The target is a DUF1330 domain-containing protein from Myxococcota, possibly a single domain of it: MRRMTIVRLVGLQVTDESSYAEYRRLMAPLLEREGGSFGVDVRVSEVLRPSGKRINRLFTLEFPDEAALDRFFGDEAYRAIREAHFAPAVVETHILGVLTATP

The starting design is an 84-residue minibinder: MSSEKAELFLVKTEEGDFVLFIVFIFEGDEFFLLGTVLVPKGKDKEKIAEAFRKMFEEAKEEFPDIEFDEEEIEEVIEEVVKSN

Co-folded model of the target and the binder:
């Protein structure tokens, strides 16, 4: 039986690198607990398509199913980490979650 | 009437590599990730162009009902080849 993964392609404009790094460090074990992972994860120097977007971090977050995604983002510990470290570090968030076929 | 159209996200990384995401977007902001290509700096221009064309051909084969902008595809390949 083939499994469909849930992929979120996310672009961010990060303005506080140390706060964002702390967010990443603290969220990682919570992501792993739900079976989530980063697929592509890059620091962006230039956005060529689409032009005009302000993005300096681009990544995919991948989850085994929608329930795992919902548990991760709905987790009280995660939400506290996001409020403390992500919210102050990120001024723009682009592109929301989608349903995808496995590669 | 809504249609599924492939959208291209092309970025240059801080290391100078290129990353291309091929996605399609439904009306209502849902999308699939169709494929990605990491293009290391300094690779052979012909091999880079071939890799991109193969990836687009595979995406079209897998998703025959998705609309691709052929002119934009060629522009993307040209930009990556010229910048590498």

The site lies mostly on the target's strands. The binder's first strand and the following loop pair with the target's backbone between Arg43 and Arg49. Its second strand covers target Leu9, Val40, Leu58 and Thr60, its third reaches Val98 and Leu99, and its second helix faces Arg49. All structures and binding outcomes here are computed, and none comes from an experiment.

## Variant 1: L8D/E14Q

Binder Leu8, in the first strand, only grazes target Arg49 and Pro50. Binder Glu14, in the loop, shares a backbone hydrogen bond with target Arg43 and rests against Arg43 and Ser45. The variant scores far below the starting design.

Asp8 forms a salt bridge with target Arg49, but Gln14 lets go of Arg43 and the binder shifts. The loosened loop may outweigh the new bridge, though the swaps are not separated here.

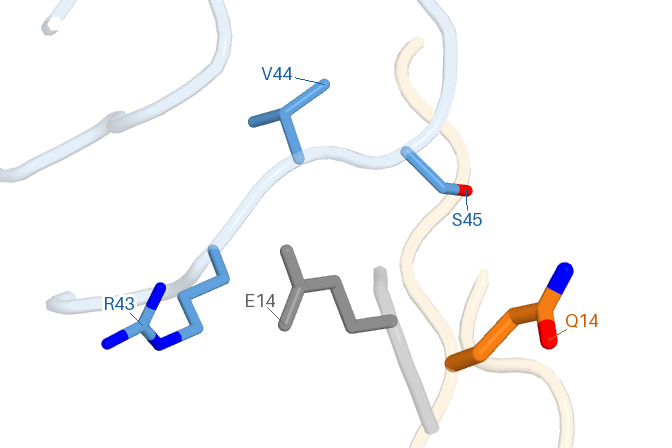
E14Q beside target Arg43, Val44 and Ser45, with the old side chain gray, the new one orange and target residues blue. Dashes in these pictures mark polar contacts in a single prediction; the text counts only contacts that most of the models share.

## Variant 2: L8I/F9M

Binder Leu8 is at the fringe of the interface, while its neighbor Phe9 lies against target Pro50. The prediction is essentially unchanged, and the starting design remains the running best.

Ile8 stays peripheral, and Met9 touches target Pro50, Leu58 and Leu96. A flexible hydrophobic side chain seems able to stand in for the ring.

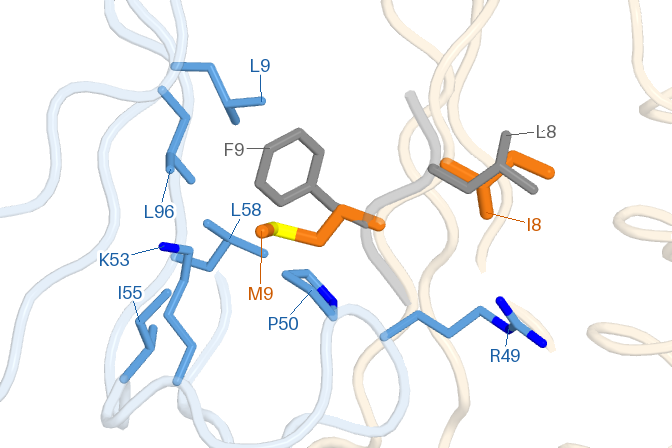
F9M and L8I among target residues including Arg49, Pro50, Leu58 and Leu96.

## Variant 3: E14A

This swap trims binder Glu14, which contacts target Arg43 and Ser45, to a methyl group. The result is a predicted loss.

Ala14 keeps the backbone bond and contact with target Arg43 but no longer reaches Ser45, suggesting that the glutamate side chain adds something beyond backbone pairing.

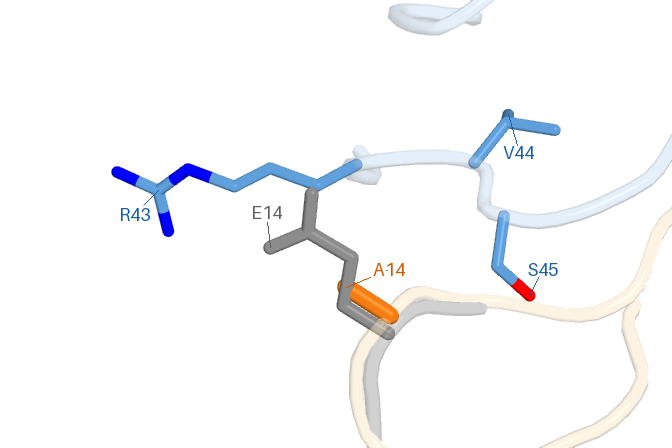
E14A with target Arg43, Val44 and Ser45.

## Variant 4: L10V

Binder Leu10, in the first strand, lies against target Leu48 and Arg49 and pairs with their backbone. Valine brings a predicted gain, and L10V is carried forward in the running best.

Val10 preserves those contacts. Elsewhere, binder Glu30 gains a backbone bond with target Thr100, and binder Phe32 and Leu34 reach target Val7 and Val40 respectively, while binder Val11 leaves target Val47. Valine's preference for strands may help the binder's sheet settle onto the target.

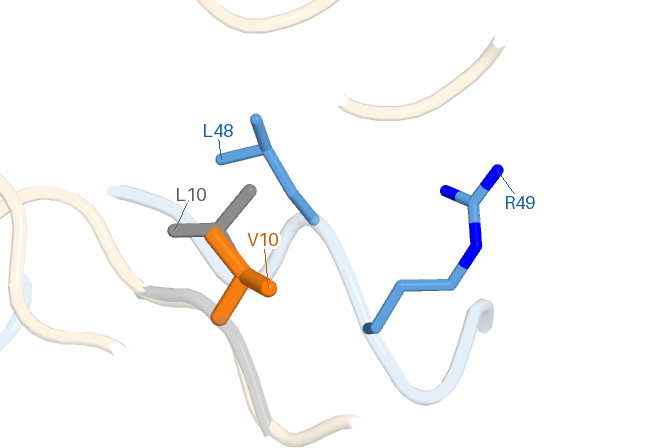
L10V with target Leu48 and Arg49.

## Variant 5: F21E/D29M

Binder Phe21, in the second strand, covers target Leu9, Val40, Leu58 and Thr60. Binder Asp29, in the third, touches target Thr100. The pair scores below the running best.

Glu21 retains only target Leu9, Met29 has no lasting contact, and binder Glu30 loses its bond to target Thr100. A charge on a largely hydrophobic patch is a plausible cost, but either swap could contribute.

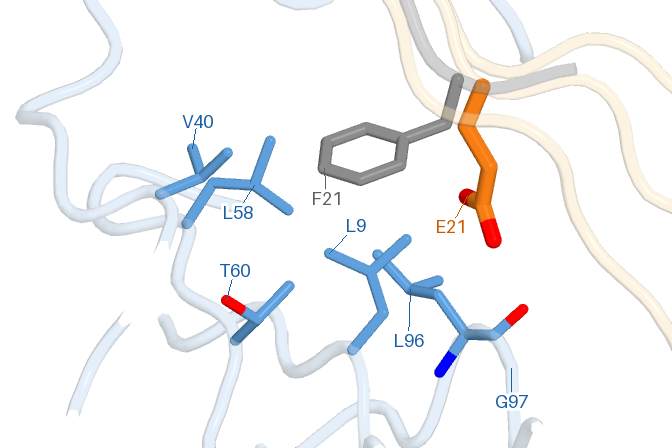
F21E with target residues including Leu9, Val40, Leu58 and Thr60.

## Variant 6: T13V

Binder Thr13 ends the first strand, touching target Val42 and hydrogen bonding to Ser45. Valine scores about level with the running best and is not kept.

Val13 touches target Val42 and Arg43 without the Ser45 bond. The binder moves, its Glu14 leaving target Arg43 and its Phe9 reaching target Ile55 and Leu58. New hydrophobic contacts may offset the lost polar ones.

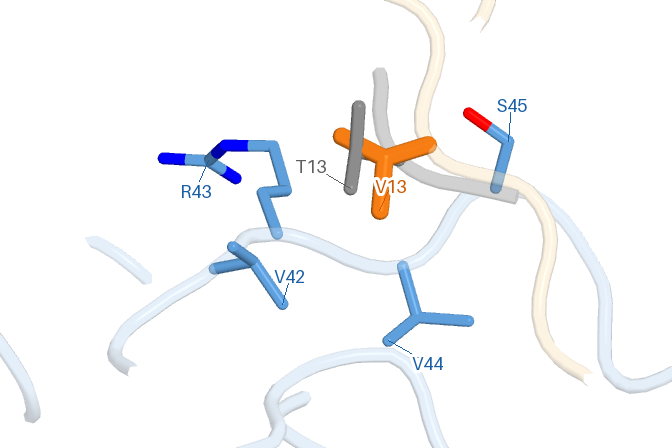
T13V alongside target Val42 through Ser45.

## Variant 7: E30K/V80A

Binder Glu30, in the third strand, touches target Leu99 and pairs with the backbone of Thr100. Binder Val80, in the second helix, rests on target Leu48. This variant scores above the running best and replaces it, so both swaps join L10V.

Lys30 makes the same contacts as the glutamate, and Ala80 hardly reaches target Leu48. The contacts do not explain the gain, and neither swap can be credited alone.

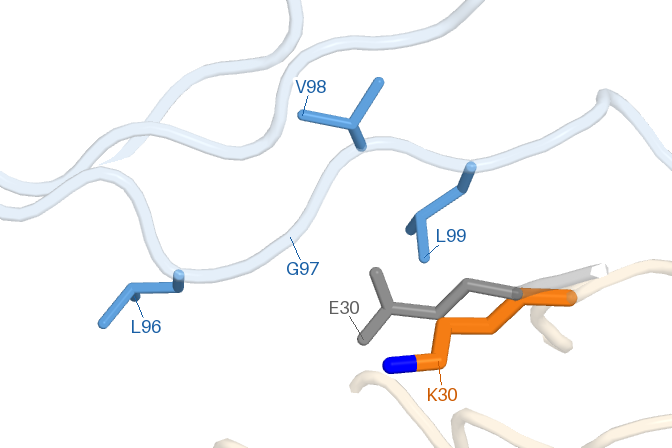
E30K alongside target Leu96 through Leu99.

## Variant 8: T13V/E27K

The swap at binder Thr13, which contacts target Val42 and Ser45, now comes with one at binder Glu27, a loop residue without a stable target partner. Together they give a predicted loss.

Val13 again touches target Val42 and Arg43, the binder shifts, and its Glu14 loses the backbone bond to Arg43. Lys27 stays off the target. T13V alone is neutral on the earlier design, so the cost may come from Lys27 or the changed background.

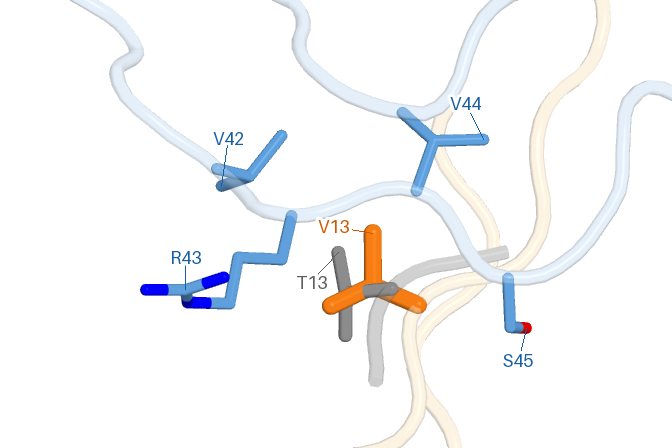
T13V with target Val42, Arg43, Val44 and Ser45.

## Variant 9: F9Q/K30N

In the running best, binder Phe9 sits against target Leu9, Pro50 and Leu96, and binder Lys30 engages target Leu99 and Thr100. The predicted loss is large.

The binder repositions, with Gln9 touching target Arg49 and Pro50 but neither leucine. Asn30 merely brushes target Val98, without the Thr100 backbone bond. Weakening both the first and third strands' contacts probably accounts for the drop, in unknown shares.

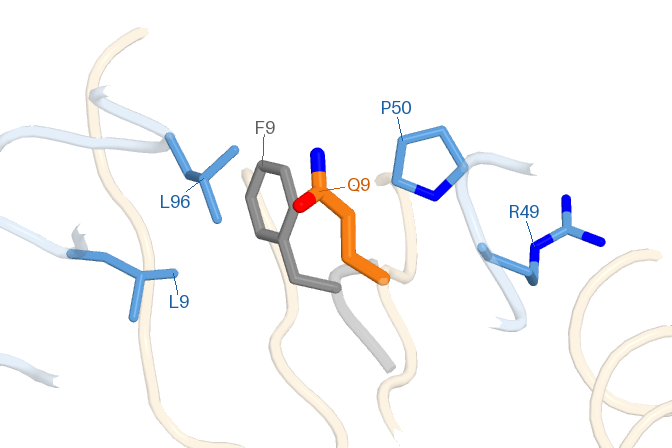
F9Q with target Leu9, Arg49, Pro50 and Leu96.

## Variant 10: F63H/E79K

Binder Phe63 is a loop residue outside the interface. Binder Glu79, in the second helix, touches target Leu48 and forms a salt bridge with Arg49. The variant falls below the running best.

His63 remains out of contact. Lys79 hydrogen bonds to target Ser51 and the Leu48 backbone, but the bridge is gone and the binder shifts. A positive charge near target Arg49 is a likely cost, though His63 could also affect the fold.

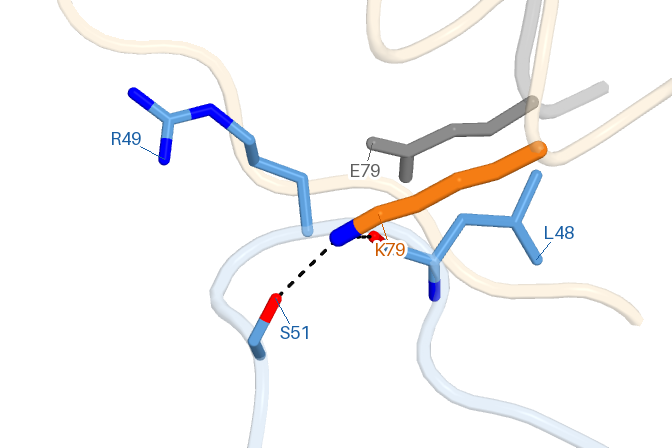
E79K with target Leu48, Arg49 and Ser51.

## Variant 11: F9W/V23Y

Both swaps add bulk, at binder Phe9, against target Leu9, Pro50 and Leu96, and at binder Val23, against target Leu99. A predicted loss follows.

Trp9 spreads further, adding target residues such as Ile55, Leu58 and His94, while Tyr23 trades target Leu99 for Leu96. Broader contact need not mean a better fit: the rings may crowd the interface, or the Leu99 contact may matter.

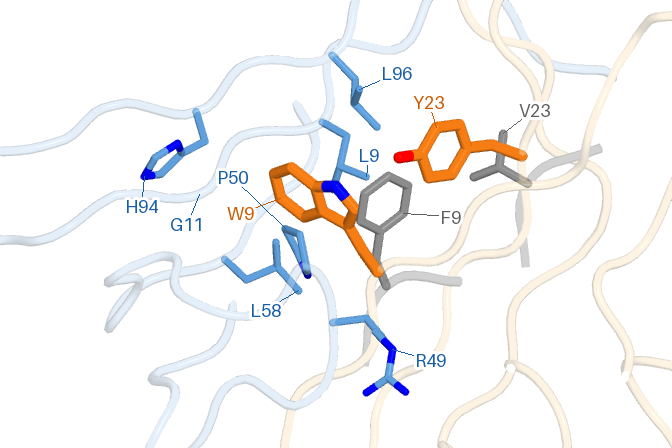
F9W and V23Y with target residues including Leu9, Pro50, Leu58, His94 and Leu96.

## Variant 12: V19I

Binder Val19, in the second strand, only skims target Val40 and Val42. Isoleucine scores far below the running best.

Ile19 has no persistent target contact, and nearby binder Phe21 loses target Leu9 and Val40. The extra carbon may disturb how the strand sits, an indirect effect that the contacts cannot confirm.

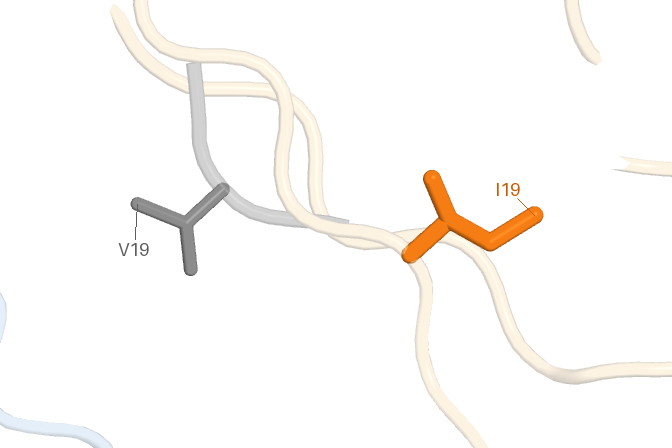
V19I, with the old binder overlaid on the new pose and no target residue near enough to draw.

## Variant 13: F21W

This swap enlarges binder Phe21, the ring over target Leu9, Val40, Leu58 and Thr60. It produces a predicted loss.

Trp21 leaves that patch for target Leu48 as the binder shifts. The indole is probably too large to sit where the phenyl ring does.

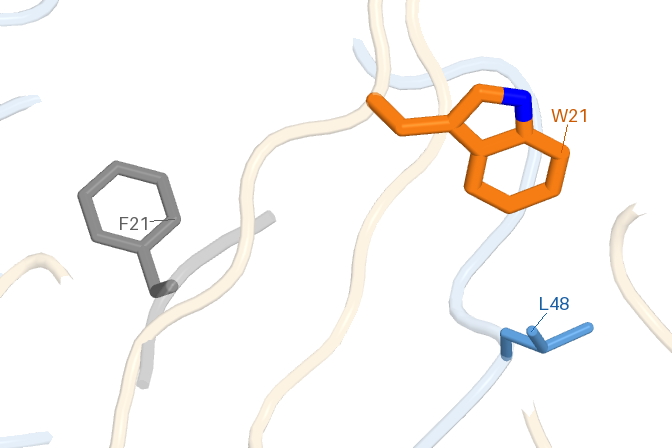
F21W with target Leu48, the old binder overlaid on the new pose.

## Variant 14: E14Q

In the running best, binder Glu14 has both a backbone bond and a salt bridge with target Arg43, and also touches Ser45. Glutamine alone causes a large predicted loss.

Gln14 keeps only a faint contact with target Ser45, and the binder moves. Since the side chains are similar in size, charge probably matters. Alanine is also uncharged but costs less on the starting design, perhaps because it preserves the backbone pairing.

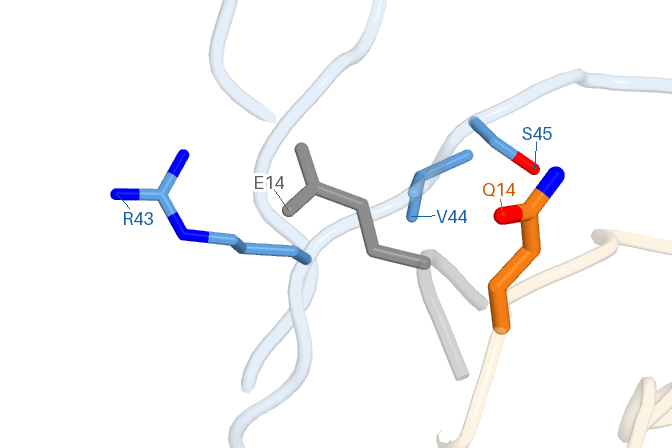
E14Q with target Arg43, Val44 and Ser45.

## Variant 15: L8M/F63Y

Binder Leu8 scarcely meets target Arg49, and binder Phe63 has no regular target partner. The pair scores far below the running best.

Met8 only grazes target Arg49 and Pro50, and Tyr63 stays off the interface. These contacts leave the loss unexplained, although an effect on the binder's own fold is possible.

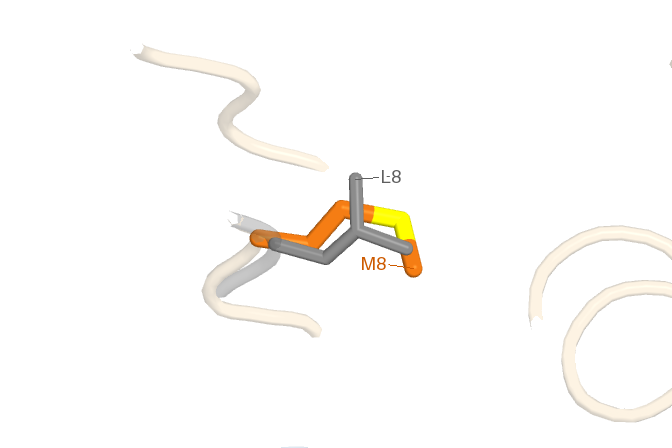
L8M, with no target residue close enough to show.

## Variant 16: F18V/E75Y

Binder Phe18, in the second strand, leans on target Leu48, and binder Glu75, in the second helix, forms a salt bridge with target Arg49. Swapping both gives a large predicted loss.

Val18 no longer holds Leu48, and Tyr75 touches Arg49 without pairing charges. Binder Val76 and Glu79 also lose their interactions with that arginine. The grip around these two target residues appears to weaken, through either swap or both.

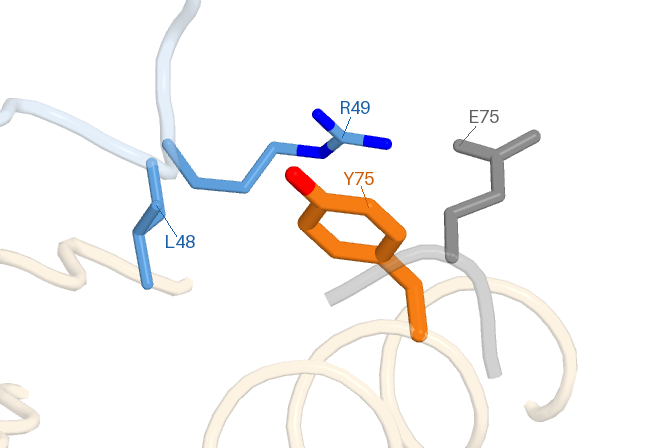
E75Y with target Leu48 and Arg49.

## Variant 17: E14Q/E75L

Binder Glu14 and Glu75 form salt bridges with target Arg43 and Arg49 respectively. With both neutralized, the design lands far below the running best.

The binder shifts, Gln14 just brushes target Ser45, and Leu75 finds no stable partner. E14Q gives a large loss by itself, so this variant says little about position 75.

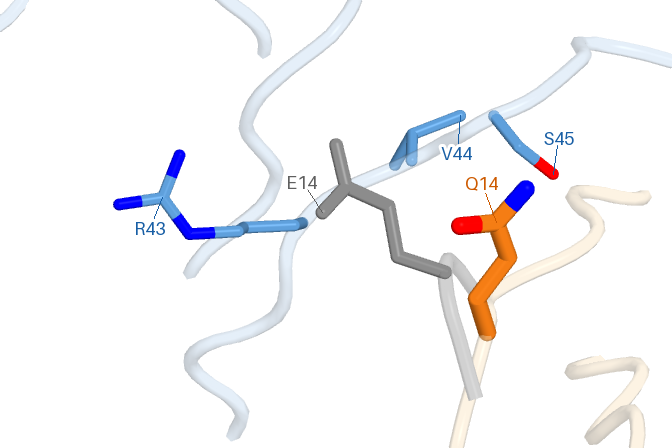
E14Q next to target Arg43 through Ser45.

## Variant 18: F21Q

A neutral polar side chain replaces binder Phe21 over target Leu9, Val40, Leu58 and Thr60. The outcome is a large predicted loss.

Gln21 reaches only target Leu9, which suggests that poor coverage of this patch is costly even without an added charge.

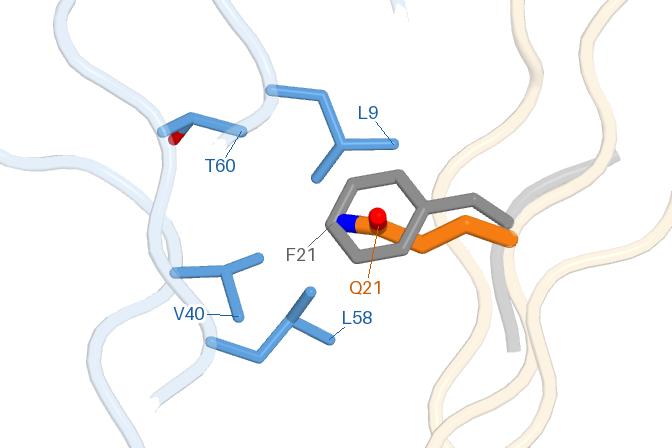
F21Q with target Leu9, Val40, Leu58 and Thr60.

## Variant 19: F21H

Binder Phe21, on the same target patch, becomes a smaller, more polar ring. Histidine scores far below the running best.

His21 keeps target Leu9 and Leu58 but misses Val40 and Thr60. Aromatic character alone seems insufficient without phenylalanine's size and hydrophobicity.

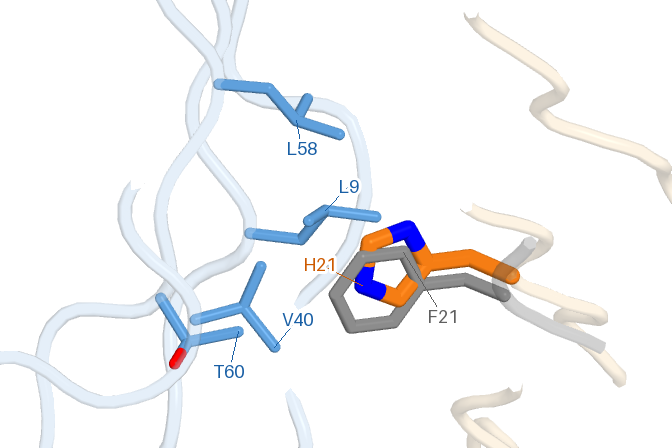
F21H with target Leu9, Val40, Leu58 and Thr60.

## The final design and what the target favors

The overall best is variant 7, which carries L10V/E30K/V80A, scores far above the start and has a confidently predicted interface: MSSEKAELFVVKTEEGDFVLFIVFIFEGDKFFLLGTVLVPKGKDKEKIAEAFRKMFEEAKEEFPDIEFDEEEIEEVIEEAVKSN

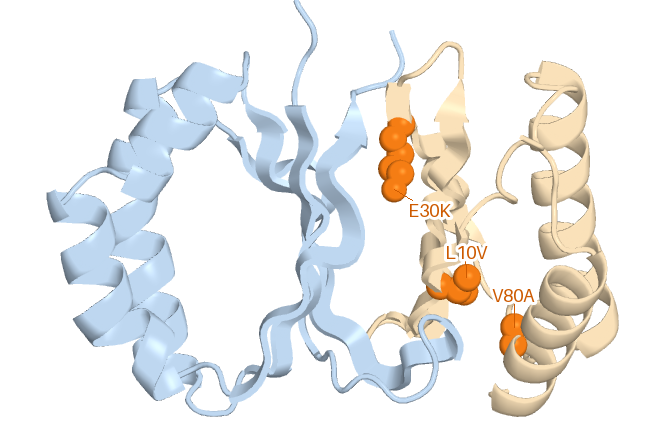
The final complex, with the target pale blue, the binder pale orange and side chains that differ from the start as orange spheres.

The predictions favor a binder that pairs its backbone with the target between Arg43 and Arg49 and again at Thr100. Valine is preferred to leucine at binder position 10, within the pairing strand. Binder Lys30 and Ala80 are favored as a pair, for reasons that remain unclear.

Over target Leu9, Val40, Leu58 and Thr60, the preferred residue is phenylalanine at binder position 21, ahead of every larger or more polar replacement tried. Binder position 9 appears to suit a moderately sized hydrophobic side chain, phenylalanine or methionine, near target Pro50 and Leu96.

Acidic side chains are favored opposite the target's arginines. The evidence is clearest for binder Glu14 at target Arg43. Binder Glu72, Glu75 and Glu79 surround target Arg49, with binder Phe18 on neighboring Leu48, but support for these comes from paired swaps, and Glu72 is untested.

The predictions argue against neutralizing Glu14, replacing Phe21, lengthening Val19 to isoleucine or enlarging binder positions 9 and 23 together. Binder residues with little target contact, such as Leu8 and Phe63, should not be assumed free to change.